Side-chain preferences at an antibody interface with FliS

A phenylalanine on a helical face of FliS, the flagellar export chaperone of Bacillaceae, lies among charged and aliphatic neighbours at the site covered by this antibody Fv. Nothing here has been assayed: all structures and effects on binding are computed.

Target: MIYQKTPQQITALLYEAGLNQFDQAETFLKKGNFAEANRAMQKINDITERLGAGLNYEAGIIADQLDHVYNFIADTVIEANLHKDAKRLADAKRLFQTIADAWNEALKHAPSKPAPRRQNAYEQNVFVEEQPKNTLETGK

Starting Fv: VH: QVQLQESGPGLVKPSQTLSLTCSFSGFSLSTSGMGVGWIRQPSGKGLEWLAHIYFRRPNSYNPSLKSRLTISKDTSKNQVSLKITSVTAADTAVYFCARFYNTLSGIDSWGQGTLVTVSS VL: DIQMTQSTSSLSASVGDRVTITCRASQSILGLLNWYQQKPGKAVKLLIYWADTLQSGVPSRFSGSGSGTDYTLTISSLQQEDFATYFCQQMSSRSWTFGQGTKLEIK

Folding the sequences together gives this model.
């Protein structure tokens, strides 16, 4: 298989990249390297924005729930960066990890097919297929 | 020390607009991550969330009541207000305002509540 | 809306008992579940947030657990002051919902 990844597989890669940046940000904060911590946290927010921008709002409550949680993660990371607050960063990471774990678990069990209503986001195609996006890749 | 206090009319006639004010101290809504919400409890019943303000985000409203609710803030006075239009007897309840910080930490400070009775 | 169900509306227990109160969500709430205590004439008090984190000033006999849709509040050795109504609540969406409450009464 050397062809395109599904939207669900792309989402899983965004979670992996986000968690790597959380790990880097935590390490740099602990060492007092605020320039690199700032860079890592900005990447976290870019990844989170891309996750939110790809939501399929026709999925109803689950898309709204994920949008709410992504906005909350982004706000918390912004505050952690402004105050160099390791606790806020760890809280944001815990929630991001929870979503990532739930998503990866759903990928083990479901093909990429339209889901019944009221399934959790991790068993549904929460993201629309092939949507034009031109903002999240600019990462600062 | 975080403190919140509700004030309201006590008695409101059906079809009128109920106006409530939350005055608070020990925090500011201008602080990032800070929010204030309204929850009500009819006598002998459970808690029902009505609306909240959360620093940089659009206000959130209970979907079943949203057409009747308006939440607003006056950051300089440390006040949050709630209006409920076209009240009926079903709106009789104790009304609480409460603070939350960063939505991961729950609703960690509640006012004592104010009773509002809707009666002809 | 995400429905929160506390299947037991009332529970009788004695001082010293271990008490468990359950709460079920209609869908996963990502562990974003809080527990509150309410006594007549008193302000509502946060006990547990994020499923298992004890709020500052809350006695260690209170604990929370759960994930996904199923959550519990445990009081390991009931004290006289613990007789109250307990509510669960989710904050995983913009539309917060509470369980109906479980009233804990002295036997």
């Amino acid at each position: 298989m050397i062809y395109q990844k599904t939207p669900q597989q792309i989402t899983a890669l965004l979670y992996e990249a986000g968690l790597n940046q959380f790990d880097q940000a935590e390490t740099f904060l602990k060492k007092g390297n605020f320039a690199e911590a700032n860079r890592a946290m900005q990447k976290i927010n870019d990844i989170t924005e891309r996750l939110g921008a790809g939501l399929n709002y026709e999925a109803g409550i689950i898309a709204d729930q994920l949008d709410h949680v992504y906005n909350f993660i982004a706000d918390t990371v912004i505050e952690a960066n402004l105050h160099k607050d390791a606790k806020r960063l760890a809280d944001a990471k815990r929630l991001f990890q929870t979503i990532a774990d739930a998503w990866n678990e759903a990928l083990k069990h479901a093909p990429s097919k339209p889901a019944p209503r009221r399934q959790n986001a991790y068993e549904q195609n929460v993201f629309v297929e092939e949507q034009p996006k031109n903002t999240l890749e600019t990462g600062k | 020390q975080v403190q919140l206090q509700e004030s309201g009319p006590g008695l409101v006639k059906p079809s009128q607009t109920l106006s409530l004010t939350c005055s608070f101290s020990g925090f500011s809504l201008s602080t990032s991550g800070m929010g204030v919400g309204w929850i009500r409890q009819p006598s002998g019943k459970g808690l029902e969330w009505l609306a909240h303000i959360y620093f940089r985000r659009p206000n959130s409203y209970n979907p079943s009541l949203k057409s009747r609710l308006t939440i607003s803030k006056d950051t300089s006075k440390n006040q949050v207000s709630l209006k409920i239009t076209s009240v009926t007897a079903a709106d009789t309840a104790v009304y609480f305002c409460a603070r939350f910080y960063n939505t991961l930490s729950g609703i960690d400070s509640w006012g004592q509540g104010t009773l509002v009775t809707v009666s002809s | 809306d995400i429905q929160m169900t506390q299947s037991t509306s009332s529970l009788s227990a004695s001082v010293g008992d271990r008490v468990t109160i359950t709460c079920r969500a209609s869908q996963s709430i990502l562990g974003l579940l809080n527990w509150y205590q309410q006594k007549p004439g008193k302000a509502v008090k946060l006990l547990i947030y994020w499923a298992d984190t004890l709020q500052s000033g809350v006695p260690s006999r209170f604990s929370g657990s759960g994930s996904g849709t199923d959550y519990t509040l445990t009081i390991s050795s009931l004290q006289q002051e613990d007789f109250a109504t307990y509510f669960c609540q989710q904050m995983s969406s913009r539309s917060w919902t509470f369980g109906q409450g479980t009233k804990l009464e002295i036997k």

Numbering is sequential along each chain. Each round modifies the best design so far, called the template.

Round 1 combines heavy-chain F55R, R57H and T103R with light-chain L32M. On the target, F55 touches D75, R57 engages N71 and D75, T103 meets F72, and L32 meets L95. With these substitutions in place, predicted binding is far weaker than for the starting design. No reliable pose emerges, although losing the salt bridge from heavy-chain R57 to target D75 may contribute.

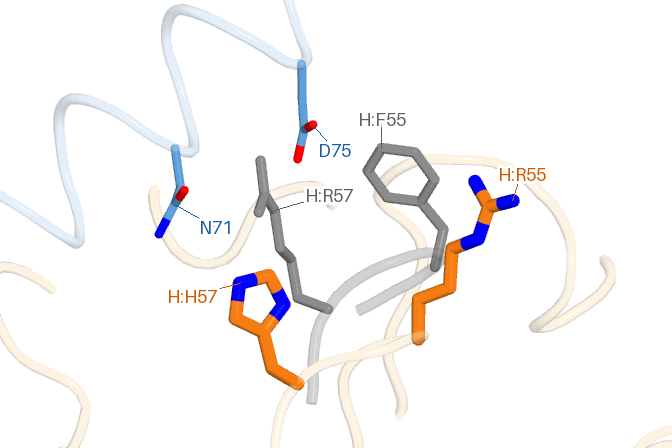
Heavy-chain R57H and F55R near target N71 and D75, with old side chains gray, new ones orange and target residues blue. Throughout, dashed lines are the polar contacts of just the one model drawn; some don't hold up in repeat predictions, and the text doesn't count them.

Round 2 makes light-chain L30F in CDR-L1, where leucine only grazes target V69, L95, T98, I99 and Y122. Against the target, the variant is predicted to perform better, and it becomes the template. Phenylalanine packs against target Q65, L66, T98, I99 and A102, while heavy-chain Y54 leaves target F72. The larger ring probably fills a mostly hydrophobic patch that leucine scarcely reaches.

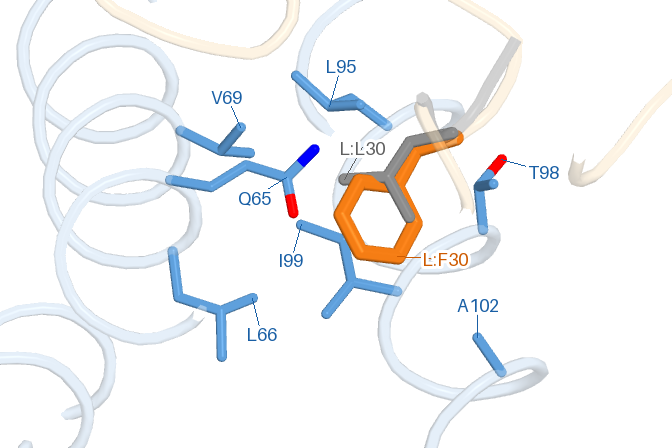
Light-chain L30F among target Q65, L66, T98, I99 and A102.

Round 3 pairs heavy-chain F55H, at a position now without stable contact, with light-chain F30S, which replaces the ring on that patch. The modelled grip loosens greatly. The complex cannot be placed with confidence, but a small polar serine seems a poor match for target L66 and I99.

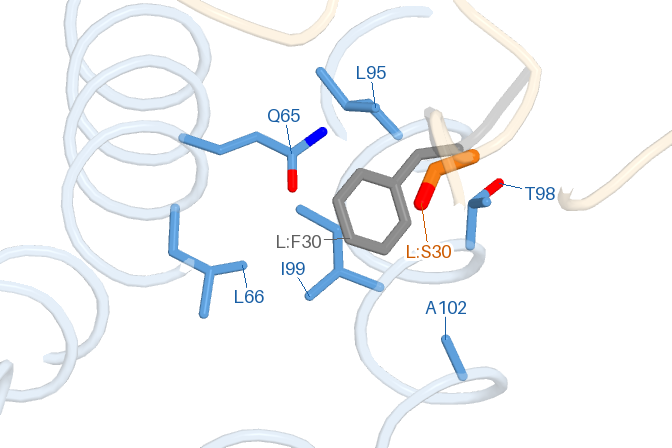
Light-chain F30S overlaid on the template pose, near target L66, I99 and A102.

Round 4 introduces heavy-chain T103S and light-chain S93N. The threonine brushes target H68 and F72, and the serine rests on target Q65. With both in place, predicted binding is weaker than for the template. The new residues pack against target F72 and Q65 respectively, so the contacts do not explain the decline.

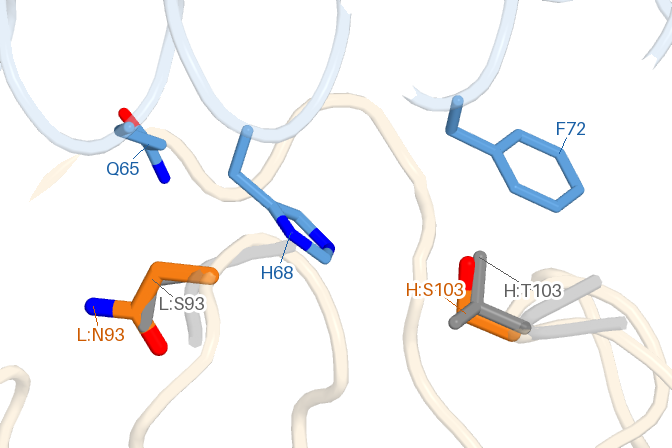
Light-chain S93N and heavy-chain T103S with target Q65, H68 and F72.

Round 5 alters CDR-L3 with light-chain S92T and R94M. The serine hydrogen-bonds to target Q65, while the arginine forms a salt bridge with target D67 and lies against H68. The variant is predicted to perform far worse than the template. No dependable pose results; a plausible cost is that neutral methionine cannot pair with the aspartate.

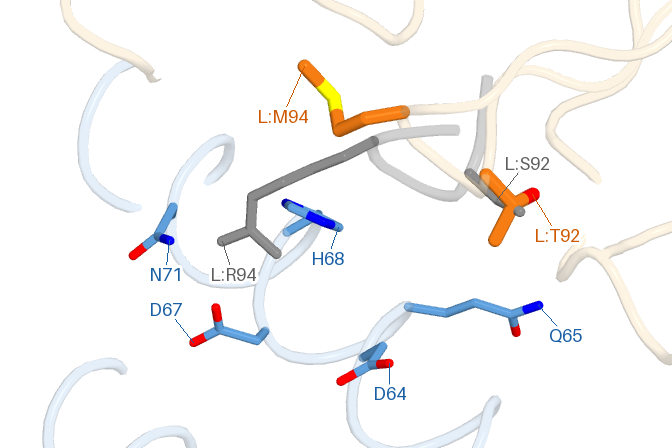
Light-chain S92T and R94M near target Q65, D67 and H68.

Round 6 combines heavy-chain F55S with light-chain S28R, G31D and T53S. Among the old residues, S28 hydrogen-bonds through its backbone to target Q65, T53 skims target R94, and the others lack steady contacts. The predicted grip tightens, and all four substitutions enter the template. Light-chain R28 keeps the backbone bond and reaches F127 in a target loop, while light-chain D31 grazes target T98. The added packing may explain the gain, though no substitution is isolated.

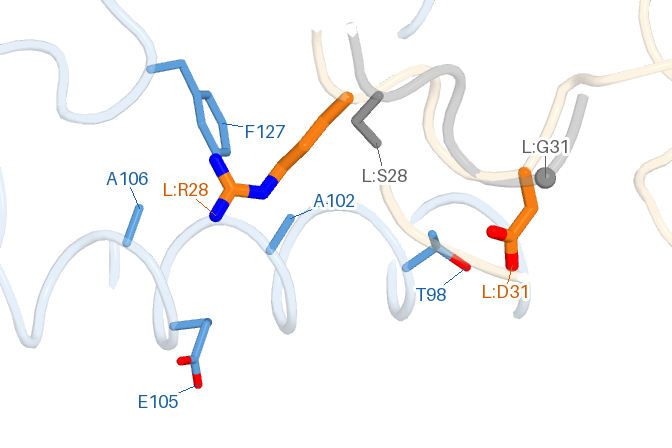
Light-chain S28R and G31D near target T98, A102 and F127.

Round 7 makes heavy-chain Y101L and N102Y with light-chain D52L and R94K. The old residues respectively hydrogen-bond to target R88, contact F72, and form salt bridges with target R94 and D67. With these in place, computed binding is far weaker. The pose shifts, and although heavy-chain Y102 gains a bond to target D75, the R88 bond and both salt bridges disappear. Those losses probably outweigh the gain; even lysine, with its charge conserved, does not keep the pairing here.

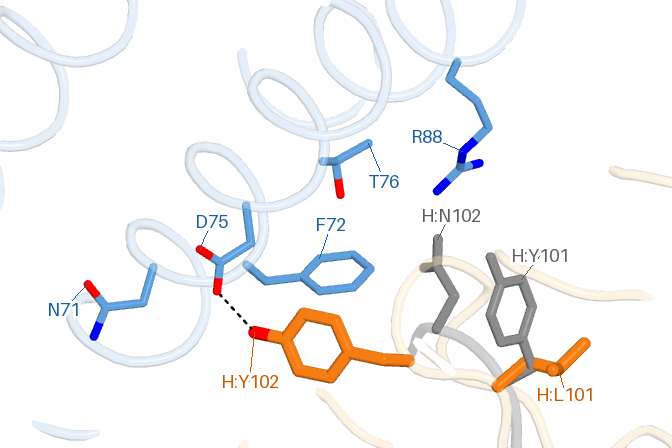
Heavy-chain N102Y and Y101L with target F72, D75 and R88.

Round 8 joins heavy-chain L104F, where leucine lies against target F72 and D91, to light-chain R28S, where arginine contacts target Q65 and F127. Against the target, this variant is expected to perform worse than the template. The phenylalanine adds target T76 and L95, but the serine loses F127. Either the lost loop contact or excess bulk in CDR-H3 could be responsible.

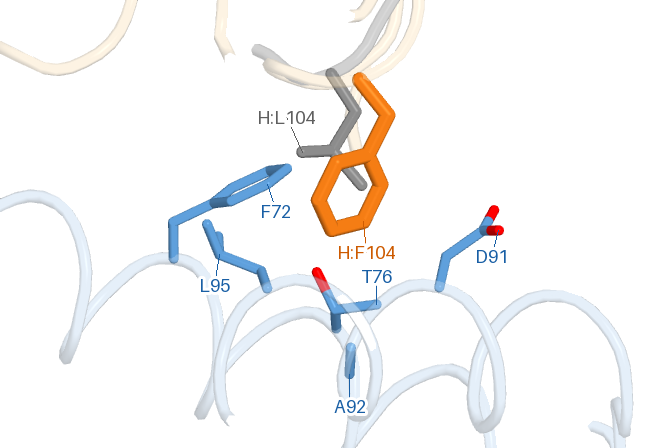
Heavy-chain L104F among target F72, T76, D91 and L95.

Round 9 again makes light-chain R28S beside target F127, now with heavy-chain T103S, where threonine rests on target F72. The modelled grip loosens. Heavy-chain S103 hydrogen-bonds to target H68 instead, and light-chain S28 again misses F127. Both substitutions recur in poorer variants, suggesting that the larger side chains supply useful packing, but neither is tested alone.

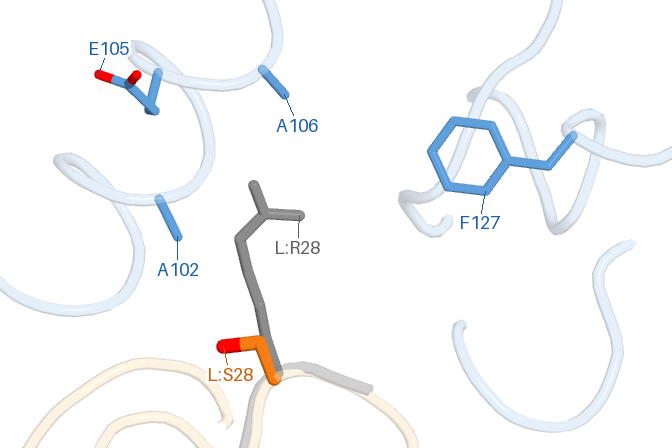
Light-chain R28S near target A102, E105, A106 and F127.

Round 10 combines heavy-chain Y101W with light-chain I29L, M91Y and S92H. The tyrosine and serine hydrogen-bond to target R88 and Q65, while the isoleucine and methionine lightly touch Q65 and H68. With these in place, predicted binding is far weaker. Light-chain Y91 reaches target F72, but the pose shifts, the R88 bond is lost, and light-chain R28 and F30 lose contacts with target Q65. The bulkier residues may push the Fv out of register.

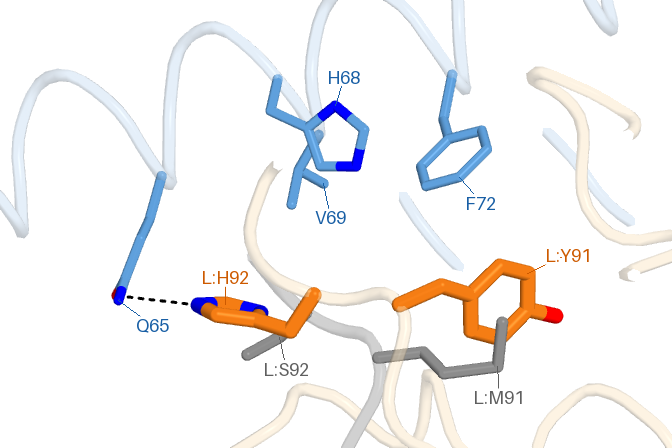
Light-chain S92H and M91Y with target Q65, H68, V69 and F72.

Round 11 makes heavy-chain R57S and light-chain D31H. The arginine lies against target N71 and pairs with D75, whereas the aspartate only brushes target T98. The variant is predicted to perform far worse than the template. The histidine settles on T98, but the serine holds no contact, and light-chain F30 leaves target A102. The missing salt bridge is the likeliest cause, consistent with round 1.

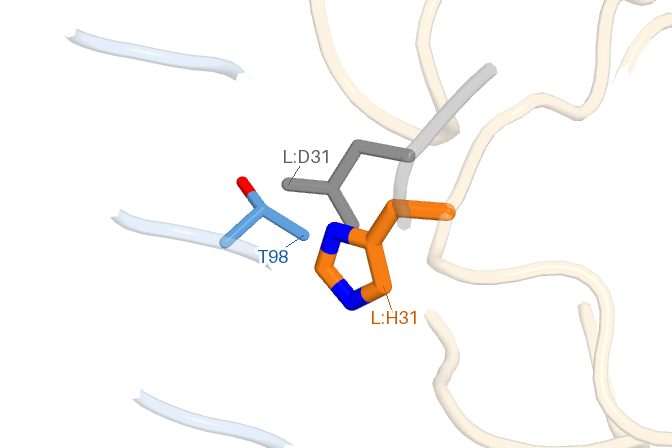
Light-chain D31H beside target T98.

Round 12 tests light-chain F30S alone, replacing a ring that contacts target Q65, L66, I99, A102 and F127. The computed grip loosens sharply, and no credible pose remains. This loss belongs to a single substitution, supporting the inference that the ring is a hydrophobic anchor.

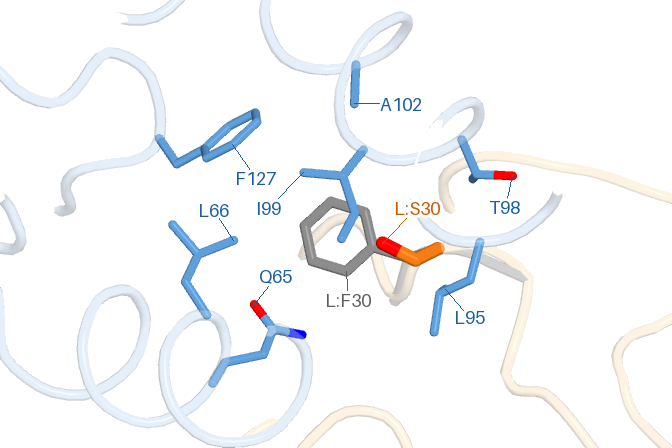
Light-chain F30S overlaid on the template pose, near target L66, I99, A102 and F127.

Round 13 combines heavy-chain N102D and L104F, both at positions touching target F72, with light-chain F30L on the hydrophobic patch and D31G beside target T98. With these in place, predicted binding is weaker. Heavy-chain D102 gains a salt bridge to target R88, and F104 packs more widely. Light-chain L30 touches target V69, T98 and I99 but misses L66, A102 and F127, which, given round 2, probably contributes to the decline.

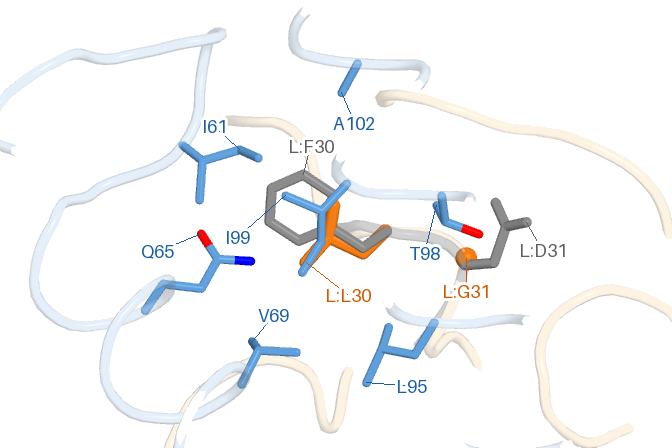
Light-chain F30L and D31G near target V69, T98, I99 and A102.

Round 14 makes light-chain W50Q in CDR-L2, where tryptophan spans target D91, R94 and L95. Against the target, the variant is predicted to perform worse. Glutamine retains the backbone hydrogen bond and packing with target R94 but loses the other two residues, suggesting that the broad indole surface matters.

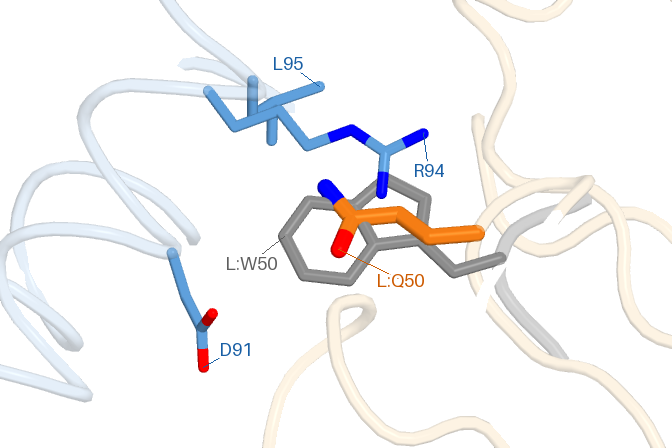
Light-chain W50Q against target D91, R94 and L95.

Round 15 makes heavy-chain N102S, where asparagine rests on target F72. The modelled grip neither tightens nor loosens, and the template stays unchanged. Serine also contacts F72, so the amide appears dispensable; light-chain F30 loses target A102 without evident cost.

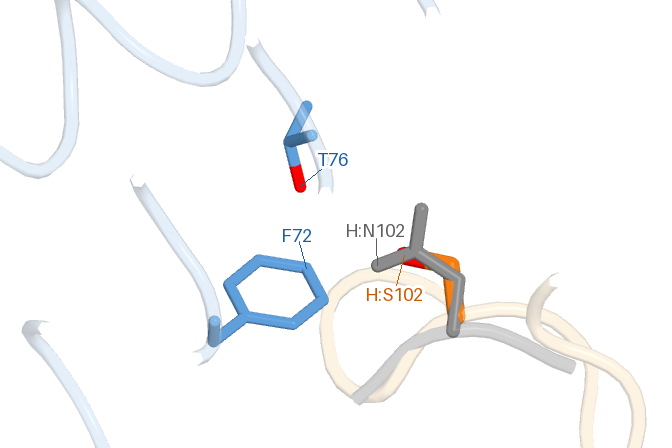
Heavy-chain N102S beside target F72 and T76.

Round 16 pairs heavy-chain R56D and L104I. The arginine has no lasting contact, and the leucine lies against target F72 and D91. With both in place, predicted binding is stronger, and both are kept. Isoleucine retains the same partners, and the aspartate has no steady one. Elsewhere, heavy-chain T103 gains a hydrogen bond to target H68 and light-chain R94 a salt bridge to target D64, while heavy-chain S32 and R57 lose target E79 and N71 respectively. A subtle resettling may be responsible, but neither substitution can be credited separately.

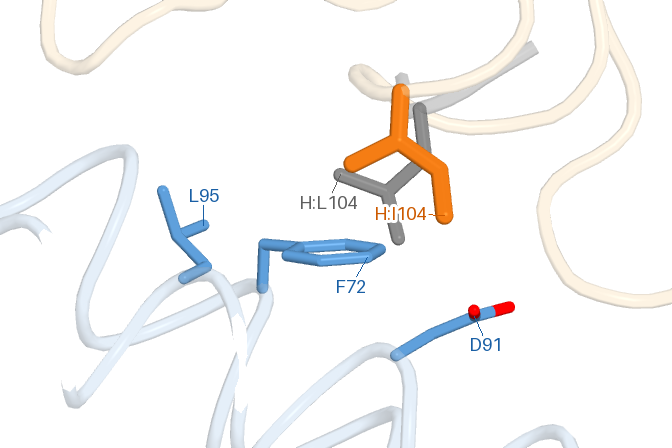
Heavy-chain L104I among target F72, D91 and L95.

The round 16 variant is the best overall, with a confidently modelled interface and far better predicted binding than the start. It carries heavy-chain F55S, R56D and L104I, and light-chain S28R, L30F, G31D and T53S.

Final Fv: VH: QVQLQESGPGLVKPSQTLSLTCSFSGFSLSTSGMGVGWIRQPSGKGLEWLAHIYSDRPNSYNPSLKSRLTISKDTSKNQVSLKITSVTAADTAVYFCARFYNTISGIDSWGQGTLVTVSS VL: DIQMTQSTSSLSASVGDRVTITCRASQRIFDLLNWYQQKPGKAVKLLIYWADSLQSGVPSRFSGSGSGTDYTLTISSLQQEDFATYFCQQMSSRSWTFGQGTKLEIK

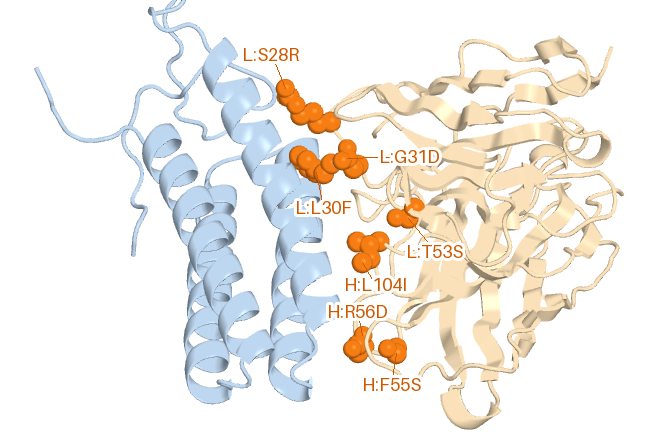
The final complex, with the target pale blue, the Fv pale orange and side chains that differ from the start as orange spheres.

The predictions most clearly favor large aromatic side chains at two light-chain positions: F30 against target L66, I99 and A102, and W50 across target D91, R94 and L95. On the less direct evidence of combined substitutions, they favor light-chain R28 reaching target F127, and complementary charges from heavy-chain R57 to target D75, light-chain R94 to target D64 and D67, and light-chain D52 to target R94. They likewise favor hydrogen bonds from heavy-chain Y101 to target R88 and from a small light-chain S92 to target Q65.

Around target F72, modest heavy-chain side chains fare best in the models: asparagine or serine at 102, threonine at 103 and isoleucine at 104. The predictions weigh against shrinking the aromatic anchors, breaking the salt bridges or crowding either CDR3 with new rings, even where those rings add contacts.